Reshaping a nanobody against a bacterial RNA methyltransferase

The target was a protein from Pseudomonadota annotated as an RNA methyltransferase, possibly just one domain of it. Its binding site combined short stretches of strand with exposed loops, mixing nonpolar and polar side chains. The binder was a 124-residue nanobody. All structures and outcomes here were computed, and none was tested by experiment.

Target sequence: MCVGIPLQIVTLNSPFTALCRGAQGEETIDLSLVGPQPPGTWLMTFLGAAREVIDANTAAQIQQALDAVAAALGGATDLDAHFADLINREPQLPDFLQPPA

Starting nanobody: QVQLVESGGGLVQTGDSLRLSCAASGRTSSIAVMGWFRQAPGKERELVAAIWLKNGYAYYADFAKGRFTISRDNAKNMLYLRMSSLKPEDTAVYYCAARARDDEGSDDDYMSYWGQGTQVTVSS

Here is the predicted structure of the unmutated complex.
Amino acid sequence: MCVGIPLQIVTLNSPFTALCRGAQGEETIDLSLVGPQPPGTWLMTFLGAAREVIDANTAAQIQQALDAVAAALGGATDLDAHFADLINREPQLPDFLQPPA
Amino acid sequence: QVQLVESGGGLVQTGDSLRLSCAASGRTSSIAVMGWFRQAPGKERELVAAIWLKNGYAYYADFAKGRFTISRDNAKNMLYLRMSSLKPEDTAVYYCAARARDDEGSDDDYMSYWGQGTQVTVSS
Repeated sequence: MCVGIPLQIVTLNSPFTALCRGAQGEETIDLSLVGPQPPGTWLMTFLGAAREVIDANTAAQIQQALDAVAAALGGATDLDAHFADLINREPQLPDFLQPPA
Repeated sequence: QVQLVESGGGLVQTGDSLRLSCAASGRTSSIAVMGWFRQAPGKERELVAAIWLKNGYAYYADFAKGRFTISRDNAKNMLYLRMSSLKPEDTAVYYCAARARDDEGSDDDYMSYWGQGTQVTVSS
């Protein structure tokens, strides 16, 4: 299961692609699945393509969850030294980012 | 592997209407966007209209708005361009083009697959 990255349209390069901005910087995004959208529109993206238009509140919630996972994995680097003999466990995403069972 | 074959071009007079057709075959289920481009002699190829297959959204270049209509018959894998109020400046080779959702993308007007083109000539 993959979690999308929220990006906001800065400008349209063409009807097919947009320059978008998110927490990791700017990226050109393929609009083949959603079509052209006005600047300021938030997109859920995966592998350089927009999967869905989302609102700003949803984008903020997704970004907060991604930041929490990144923080846990950064801390997990230190914890890996402490748990060298333990069975690896993957961090869980917050419930609102997990797909329904 | 998608194959595109255009038809319906020809010689018409200013003010006439004409419908172009494009038959798509091969792995057509992967297509995300289809469109029409045109190229007049000595000019760059330019987008005329495009249609997004997931939601049916249609885009038109400014010169085409109000005169041209893009449409699709999903059951027959056909793309159409109805052109009305034709002008001599619409004279060009018209190409059908498609983008598959799995493609990396191309610098060649975004599209992955191209037909051979059909000539439209609009006389005064």

Numbering runs sequentially along each chain, without an antibody scheme. At the start, the target's Phe16 was surrounded by the nanobody's Val33 in CDR1, Leu47 in the framework, Ala50 and Trp52 in CDR2, and Tyr110 and Met111 in CDR3. The nanobody's Tyr59 and Tyr57, both in CDR2, lay against the target's Pro15 and Pro36, respectively, while Arg99 in CDR3 formed a salt bridge with the target's Asp30. Every mutation below was made in the nanobody, on the best design so far, called the working design.

Tyr110→Arg was predicted to bind about as well as the starting design. The tyrosine had touched the target's Phe16, Thr17 and Asp30, hydrogen bonding to the last. Arginine kept only the Phe16 contact and formed no salt bridge with the aspartate. Tyrosine's extra contacts therefore seemed dispensable, and the working design stayed the same.

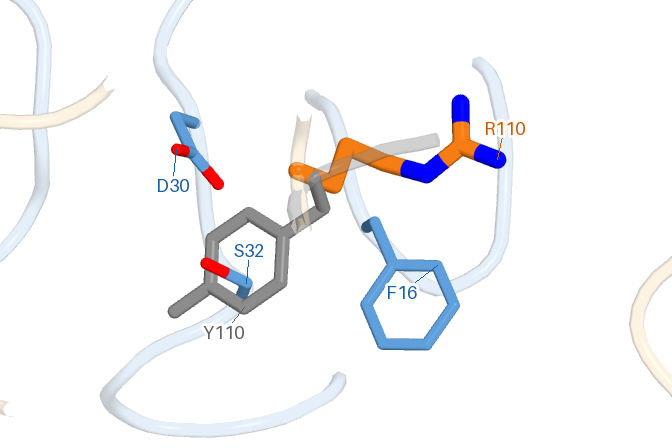
Tyr110→Arg near the target's Phe16, Asp30 and Ser32, with the old binder laid onto the new pose, the old side chain gray, the new one orange and target residues blue. In every panel, a dashed line is a polar contact in that particular model; the text goes by what most predictions agree on, which may be fewer bonds.

Ala50→Pro/Tyr57→Ser/Tyr110→Gln performed like the working design in the prediction. Proline still touched the target's Phe16, serine let go of Pro36, and glutamine reached Phe16 and Asp30 without the hydrogen bond. Elsewhere, the nanobody's Arg99 and Arg101 gained hydrogen bonds while its Trp52 lost one. Gains and losses may have cancelled, and the mutations were not kept.

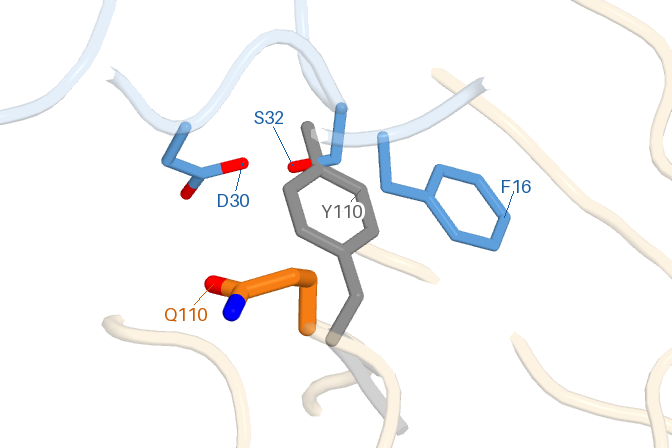
Tyr110→Gln near the target's Phe16, Asp30 and Ser32, with the old binder laid onto the new pose.

Arg101→Ile/Ser106→Tyr, both in CDR3, appeared to improve predicted binding. Arginine had only grazed the target's Leu33, whereas isoleucine packed against it, a natural pairing of hydrophobic side chains. Tyrosine reached the target's Thr17 from a position that had made no lasting contact. Either could have supplied the gain, and both entered the working design.

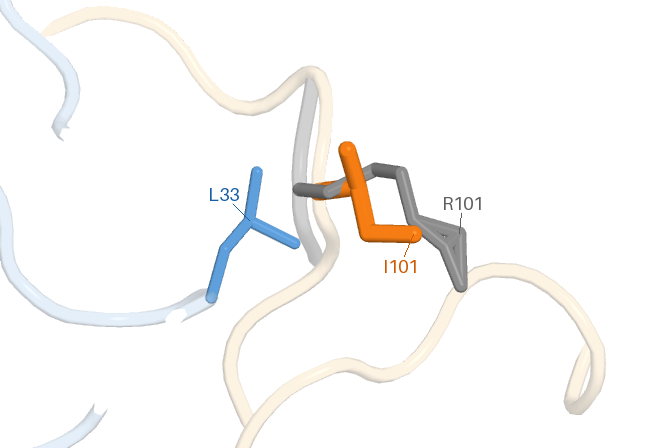
Arg101→Ile beside the target's Leu33.

Compared with the working design, the Tyr59→Arg variant showed a large loss of predicted affinity. The tyrosine ring had rested on the target's Pro15, and with arginine the nanobody could no longer be placed reliably. A long, charged side chain was probably a poor partner for the nonpolar proline ring. Tyrosine stayed.

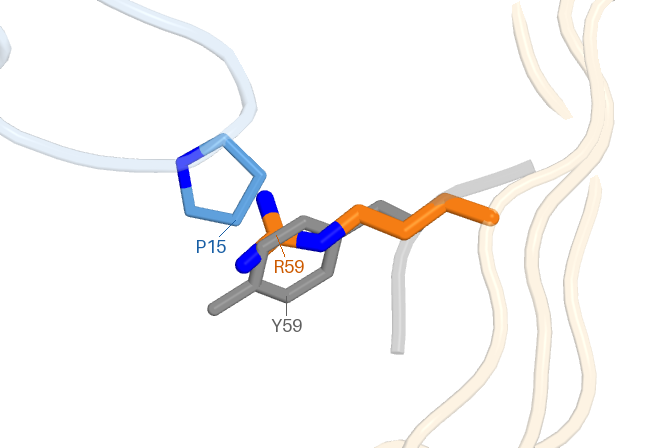
Tyr59→Arg beside the target's Pro15.

With Ile101→Leu, the modelled nanobody held the target about as firmly. Leucine packed against the target's Leu33 just as isoleucine had, suggesting that the exact branching mattered little here. The working design kept isoleucine.

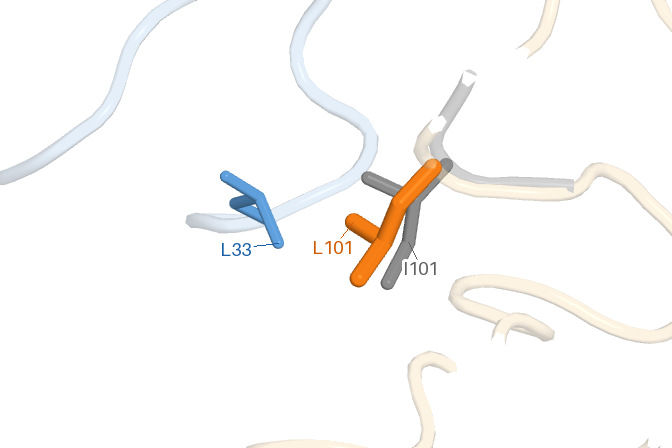
Ile101→Leu beside the target's Leu33.

Tyr57→Gln was expected to leave binding essentially as it was. Glutamine preserved the contact with the target's Pro36, so an aromatic ring did not seem necessary there, in line with the earlier serine variant. It was not adopted.

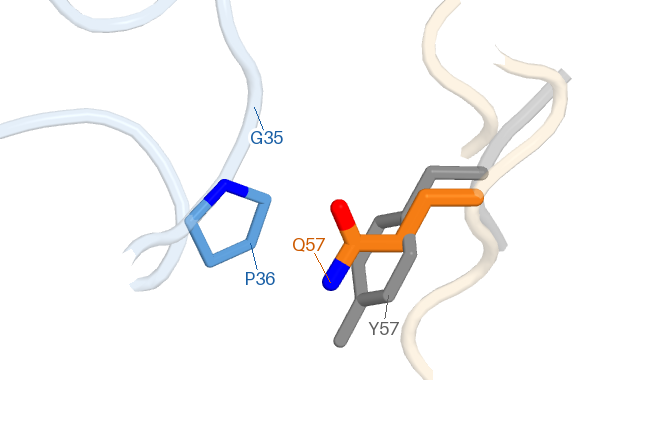
Tyr57→Gln near the target's Gly35 and Pro36.

The Trp52→Phe variant was predicted to bind tighter than the working design. The smaller ring kept the target's Phe16, Ser32, Gly35 and Pro36, but gave up Pro15 and a hydrogen bond to the Leu31 backbone. The nanobody's Arg99 gained a hydrogen bond to the target's Ser32, while its Tyr106 left Thr17 and its Tyr110 left Asp30. Those losses make the gain hard to explain from contacts alone, though phenylalanine may have fitted the loop more comfortably. It was carried forward.

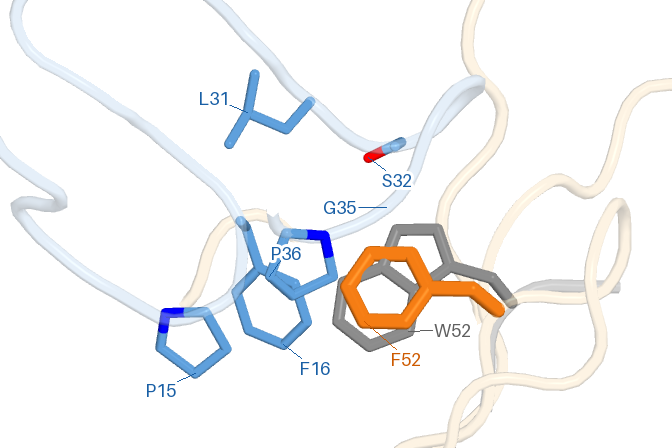
Trp52→Phe among the target's Pro15, Phe16, Leu31, Ser32, Gly35 and Pro36.

Phe52→Met/Tyr59→Trp fell far below the working design in the prediction. Methionine held only the target's Gly35 and Pro36, losing Phe16 and Ser32, while tryptophan spread from Pro15 onto Leu12 and Ser14. The nanobody shifted, and its Leu47 also lost the target's Phe16. New contacts at the edge apparently could not replace those at the center, and both mutations were dropped.

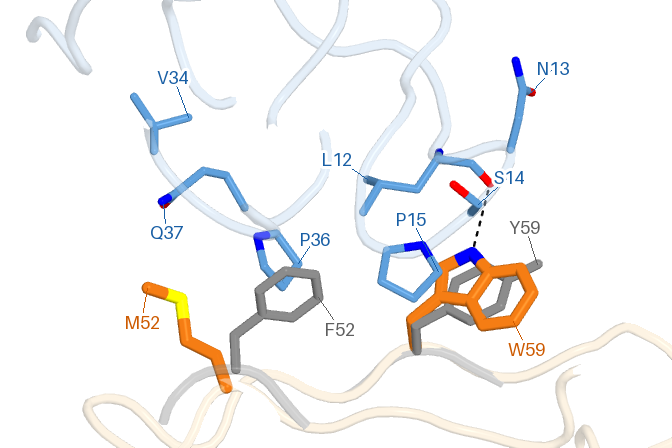
Phe52→Met/Tyr59→Trp near the target's Leu12 to Pro15, Val34, Pro36 and Gln37, with the old binder laid onto the new pose.

Tyr57→Phe/Arg99→Met appeared to impair predicted binding severely, leaving no dependable model of the complex. Phenylalanine removed only a hydroxyl from the ring beside the target's Pro36. Methionine, however, could reproduce neither arginine's salt bridge to the target's Asp30 nor its hydrogen bond to Ser32. That made it the likelier cause, although it was never tried alone. Neither was kept.

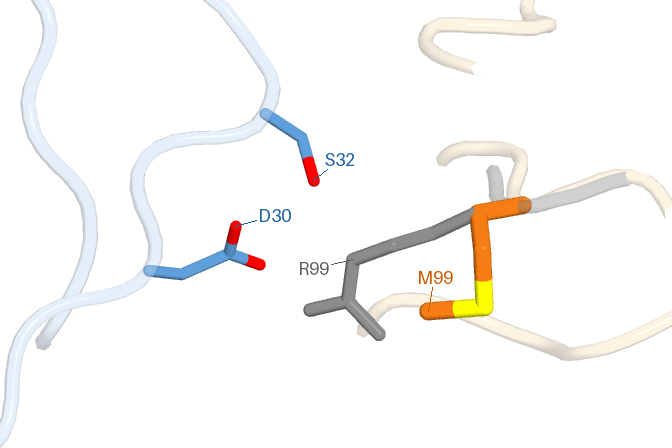
Arg99→Met near the target's Asp30 and Ser32, with the variant laid onto the earlier design's pose.

Relative to the working design, the nanobody carrying Val33→Leu/Phe52→Trp showed a loss of computed affinity. Leucine touched the target's Phe16 and Ser32, as valine had. Tryptophan regained Pro15 and hydrogen bonded to the Ser32 backbone, but the nanobody's Ala32 lost the target's Ser32, and its Asn55 lost a hydrogen bond to the Val34 backbone. Larger side chains may have crowded this region, consistent with the earlier preference for phenylalanine. The variant was set aside.

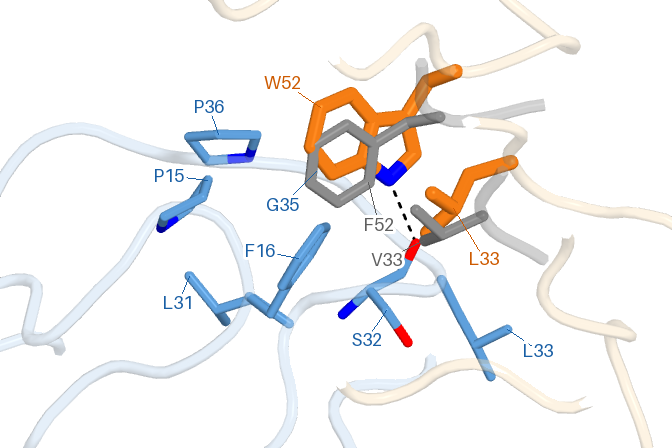
Val33→Leu/Phe52→Trp among the target's Pro15, Phe16, Leu31 to Leu33, Gly35 and Pro36.

With Ala32→Thr/Tyr59→Ile/Tyr110→Gln, the nanobody was predicted to hold the target less firmly. Threonine in CDR1 added a hydrogen bond to the target's Ser32, isoleucine stayed on Pro15, and position 110 made no lasting contact before or after. The nanobody's Leu47 slipped off the target's Phe16, which may have mattered, but the contacts did not single out a mutation. None was retained.

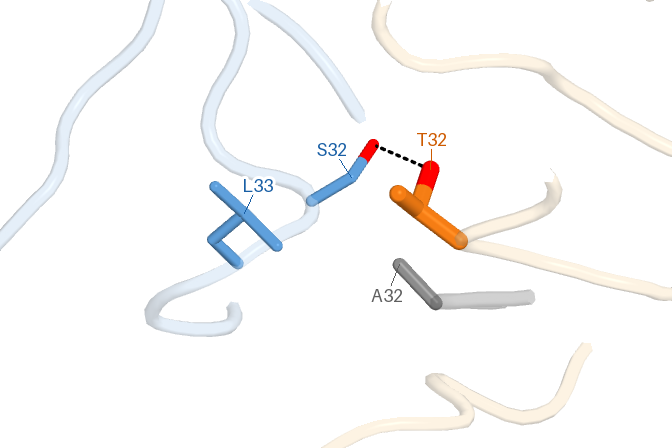
Ala32→Thr beside the target's Ser32 and Leu33.

Val33→His was expected to weaken binding. Histidine kept valine's contacts with the target's Phe16 and Ser32 and added a hydrogen bond to the Ser32 backbone. Yet the nanobody shifted, bringing its Ala32 onto the target's Leu33 and pulling its Met111 off Phe16. The larger, polar ring probably fitted poorly where valine had sat, so valine remained.

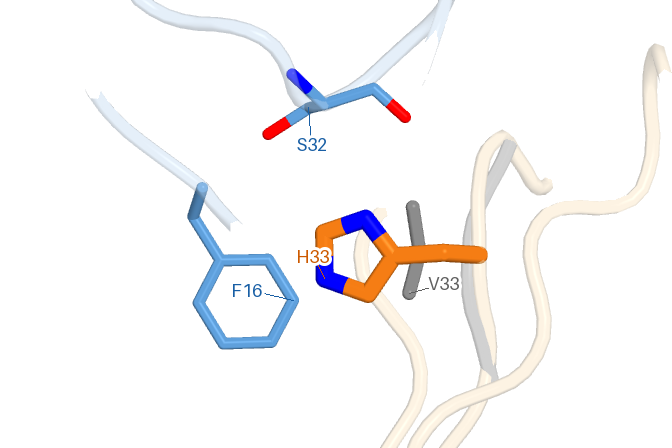
Val33→His near the target's Phe16 and Ser32, with the old binder laid onto the new pose.

The Tyr57→Lys/Asp109→Ser variant was predicted to bind much more weakly than the working design. Lysine lost the target's Pro36, and serine in CDR3 lost aspartate's faint contact with Phe16. These small changes did not explain so large a drop, especially as Pro36 had been released before without obvious cost. The added positive charge might have contributed. Both mutations were discarded.

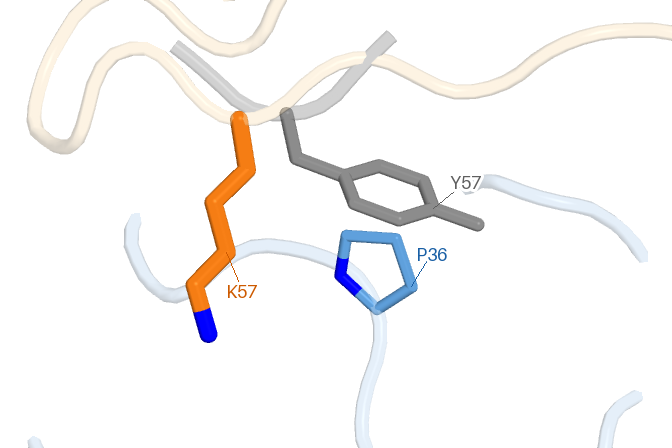
Tyr57→Lys beside the target's Pro36.

Phe52→Gln/Tyr57→Leu/Tyr59→Val greatly underperformed the working design in the prediction, and no reliable binding position emerged. The CDR2 rings that had covered the target's Pro15, Phe16 and Pro36 were all removed together. Polar glutamine at the central position was a plausible cause, but its share could not be separated. The working design was unchanged.

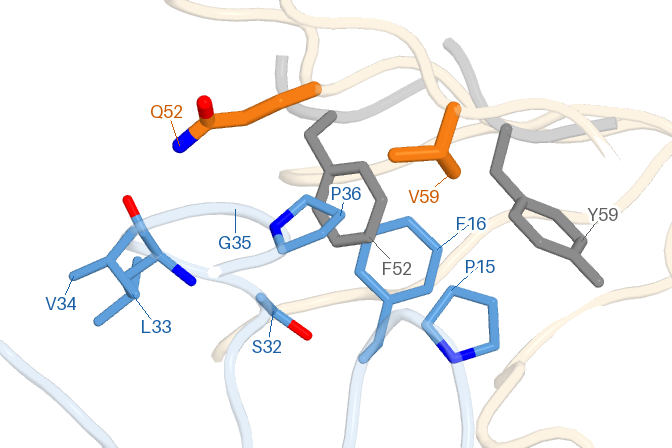
Phe52→Gln and Tyr59→Val near the target's Pro15, Phe16 and Ser32 to Pro36.

Ala32→Leu/Tyr59→Thr/Tyr110→Ser appeared to strengthen predicted binding. Leucine extended alanine's contact with the target's Ser32 to the hydrophobic Leu33, threonine maintained the Pro15 contact, and serine, like the tyrosine before it, had no steady partner. CDR3 also gained hydrogen bonds through its backbone: the nanobody's Asp103 to the target's Arg51, Gly105 to the target's Leu47 backbone, and Tyr106 to the target's Asp30. Better packing and a resettled loop could both have helped, and the mutations entered the working design together.

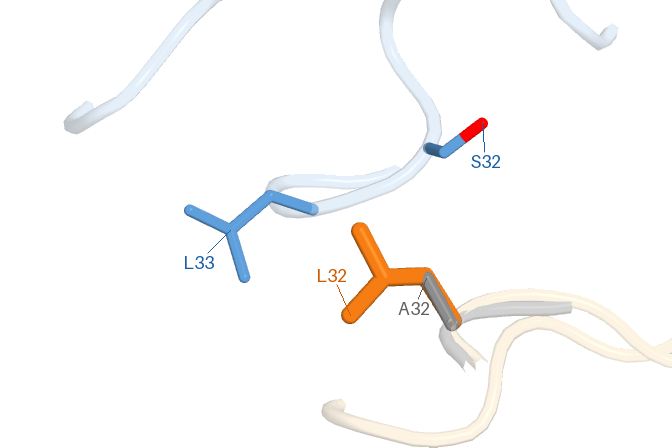
Ala32→Leu beside the target's Ser32 and Leu33.

Against that working design, the nanobody carrying Leu32→Asn/Phe52→Asn showed a steep loss of predicted affinity. Asn32 traded packing on the target's Ser32 and Leu33 for hydrogen bonds to their backbone. Asn52 bonded to the backbone of the target's Val34 and Pro36 but lost Pro15, Phe16, Ser32 and Gly35, and the nanobody bound in a different orientation. Polar contacts apparently could not replace the nonpolar packing, and the variant was not kept.

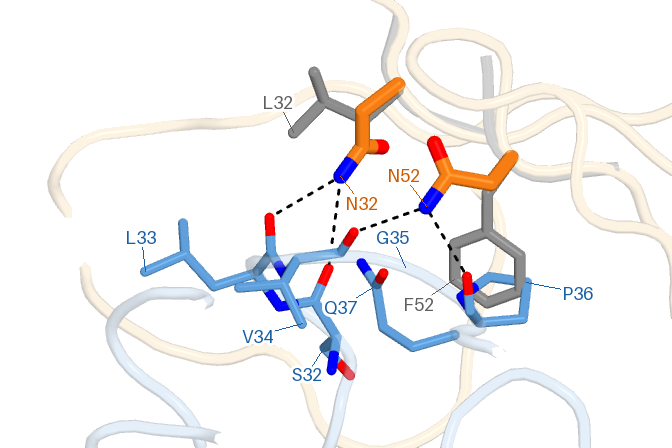
Leu32→Asn/Phe52→Asn near the target's Ser32 to Gln37, with the old binder laid onto the new pose.

The best design overall carried Ala32→Leu/Trp52→Phe/Tyr59→Thr/Arg101→Ile/Ser106→Tyr/Tyr110→Ser. It was predicted to bind far better than the start, with a confidently modelled interface.

Final nanobody: QVQLVESGGGLVQTGDSLRLSCAASGRTSSILVMGWFRQAPGKERELVAAIFLKNGYATYADFAKGRFTISRDNAKNMLYLRMSSLKPEDTAVYYCAARAIDDEGYDDDSMSYWGQGTQVTVSS

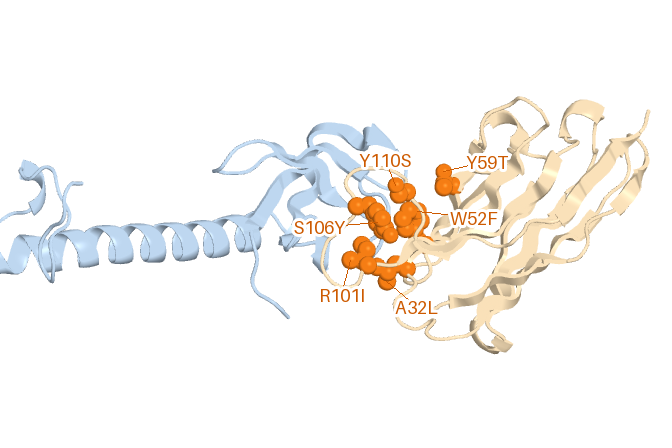
The whole final complex, with the target pale blue, the binder pale orange and side chains that differ from the start shown as orange spheres.

The predictions favored a close, largely nonpolar fit around the target's Phe16 and its loop from Ser32 to Pro36. On the nanobody, that meant phenylalanine at 52 and compact valine at 33, supported by Leu47, Ala50 and Met111. The best design also kept Arg99 paired with the target's Asp30 and Ser32, and placed Leu32 against the target's Leu33. Isoleucine and leucine served equally at nanobody position 101, although Ile101 ended up against the target's Asp30. Position 59 accepted tyrosine or, alongside other mutations, threonine on the target's Pro15, while 110 was permissive and 57 tolerated glutamine.

The predictions disfavored arginine at 59 and histidine at 33, along with combinations that removed Arg99, took the ring from 52, enlarged 33 and 52 together, or paired Lys57 with Ser109. Extra hydrogen bonds accompanied a predicted gain when the packing around the target's Phe16 held, but did not rescue variants that disturbed it.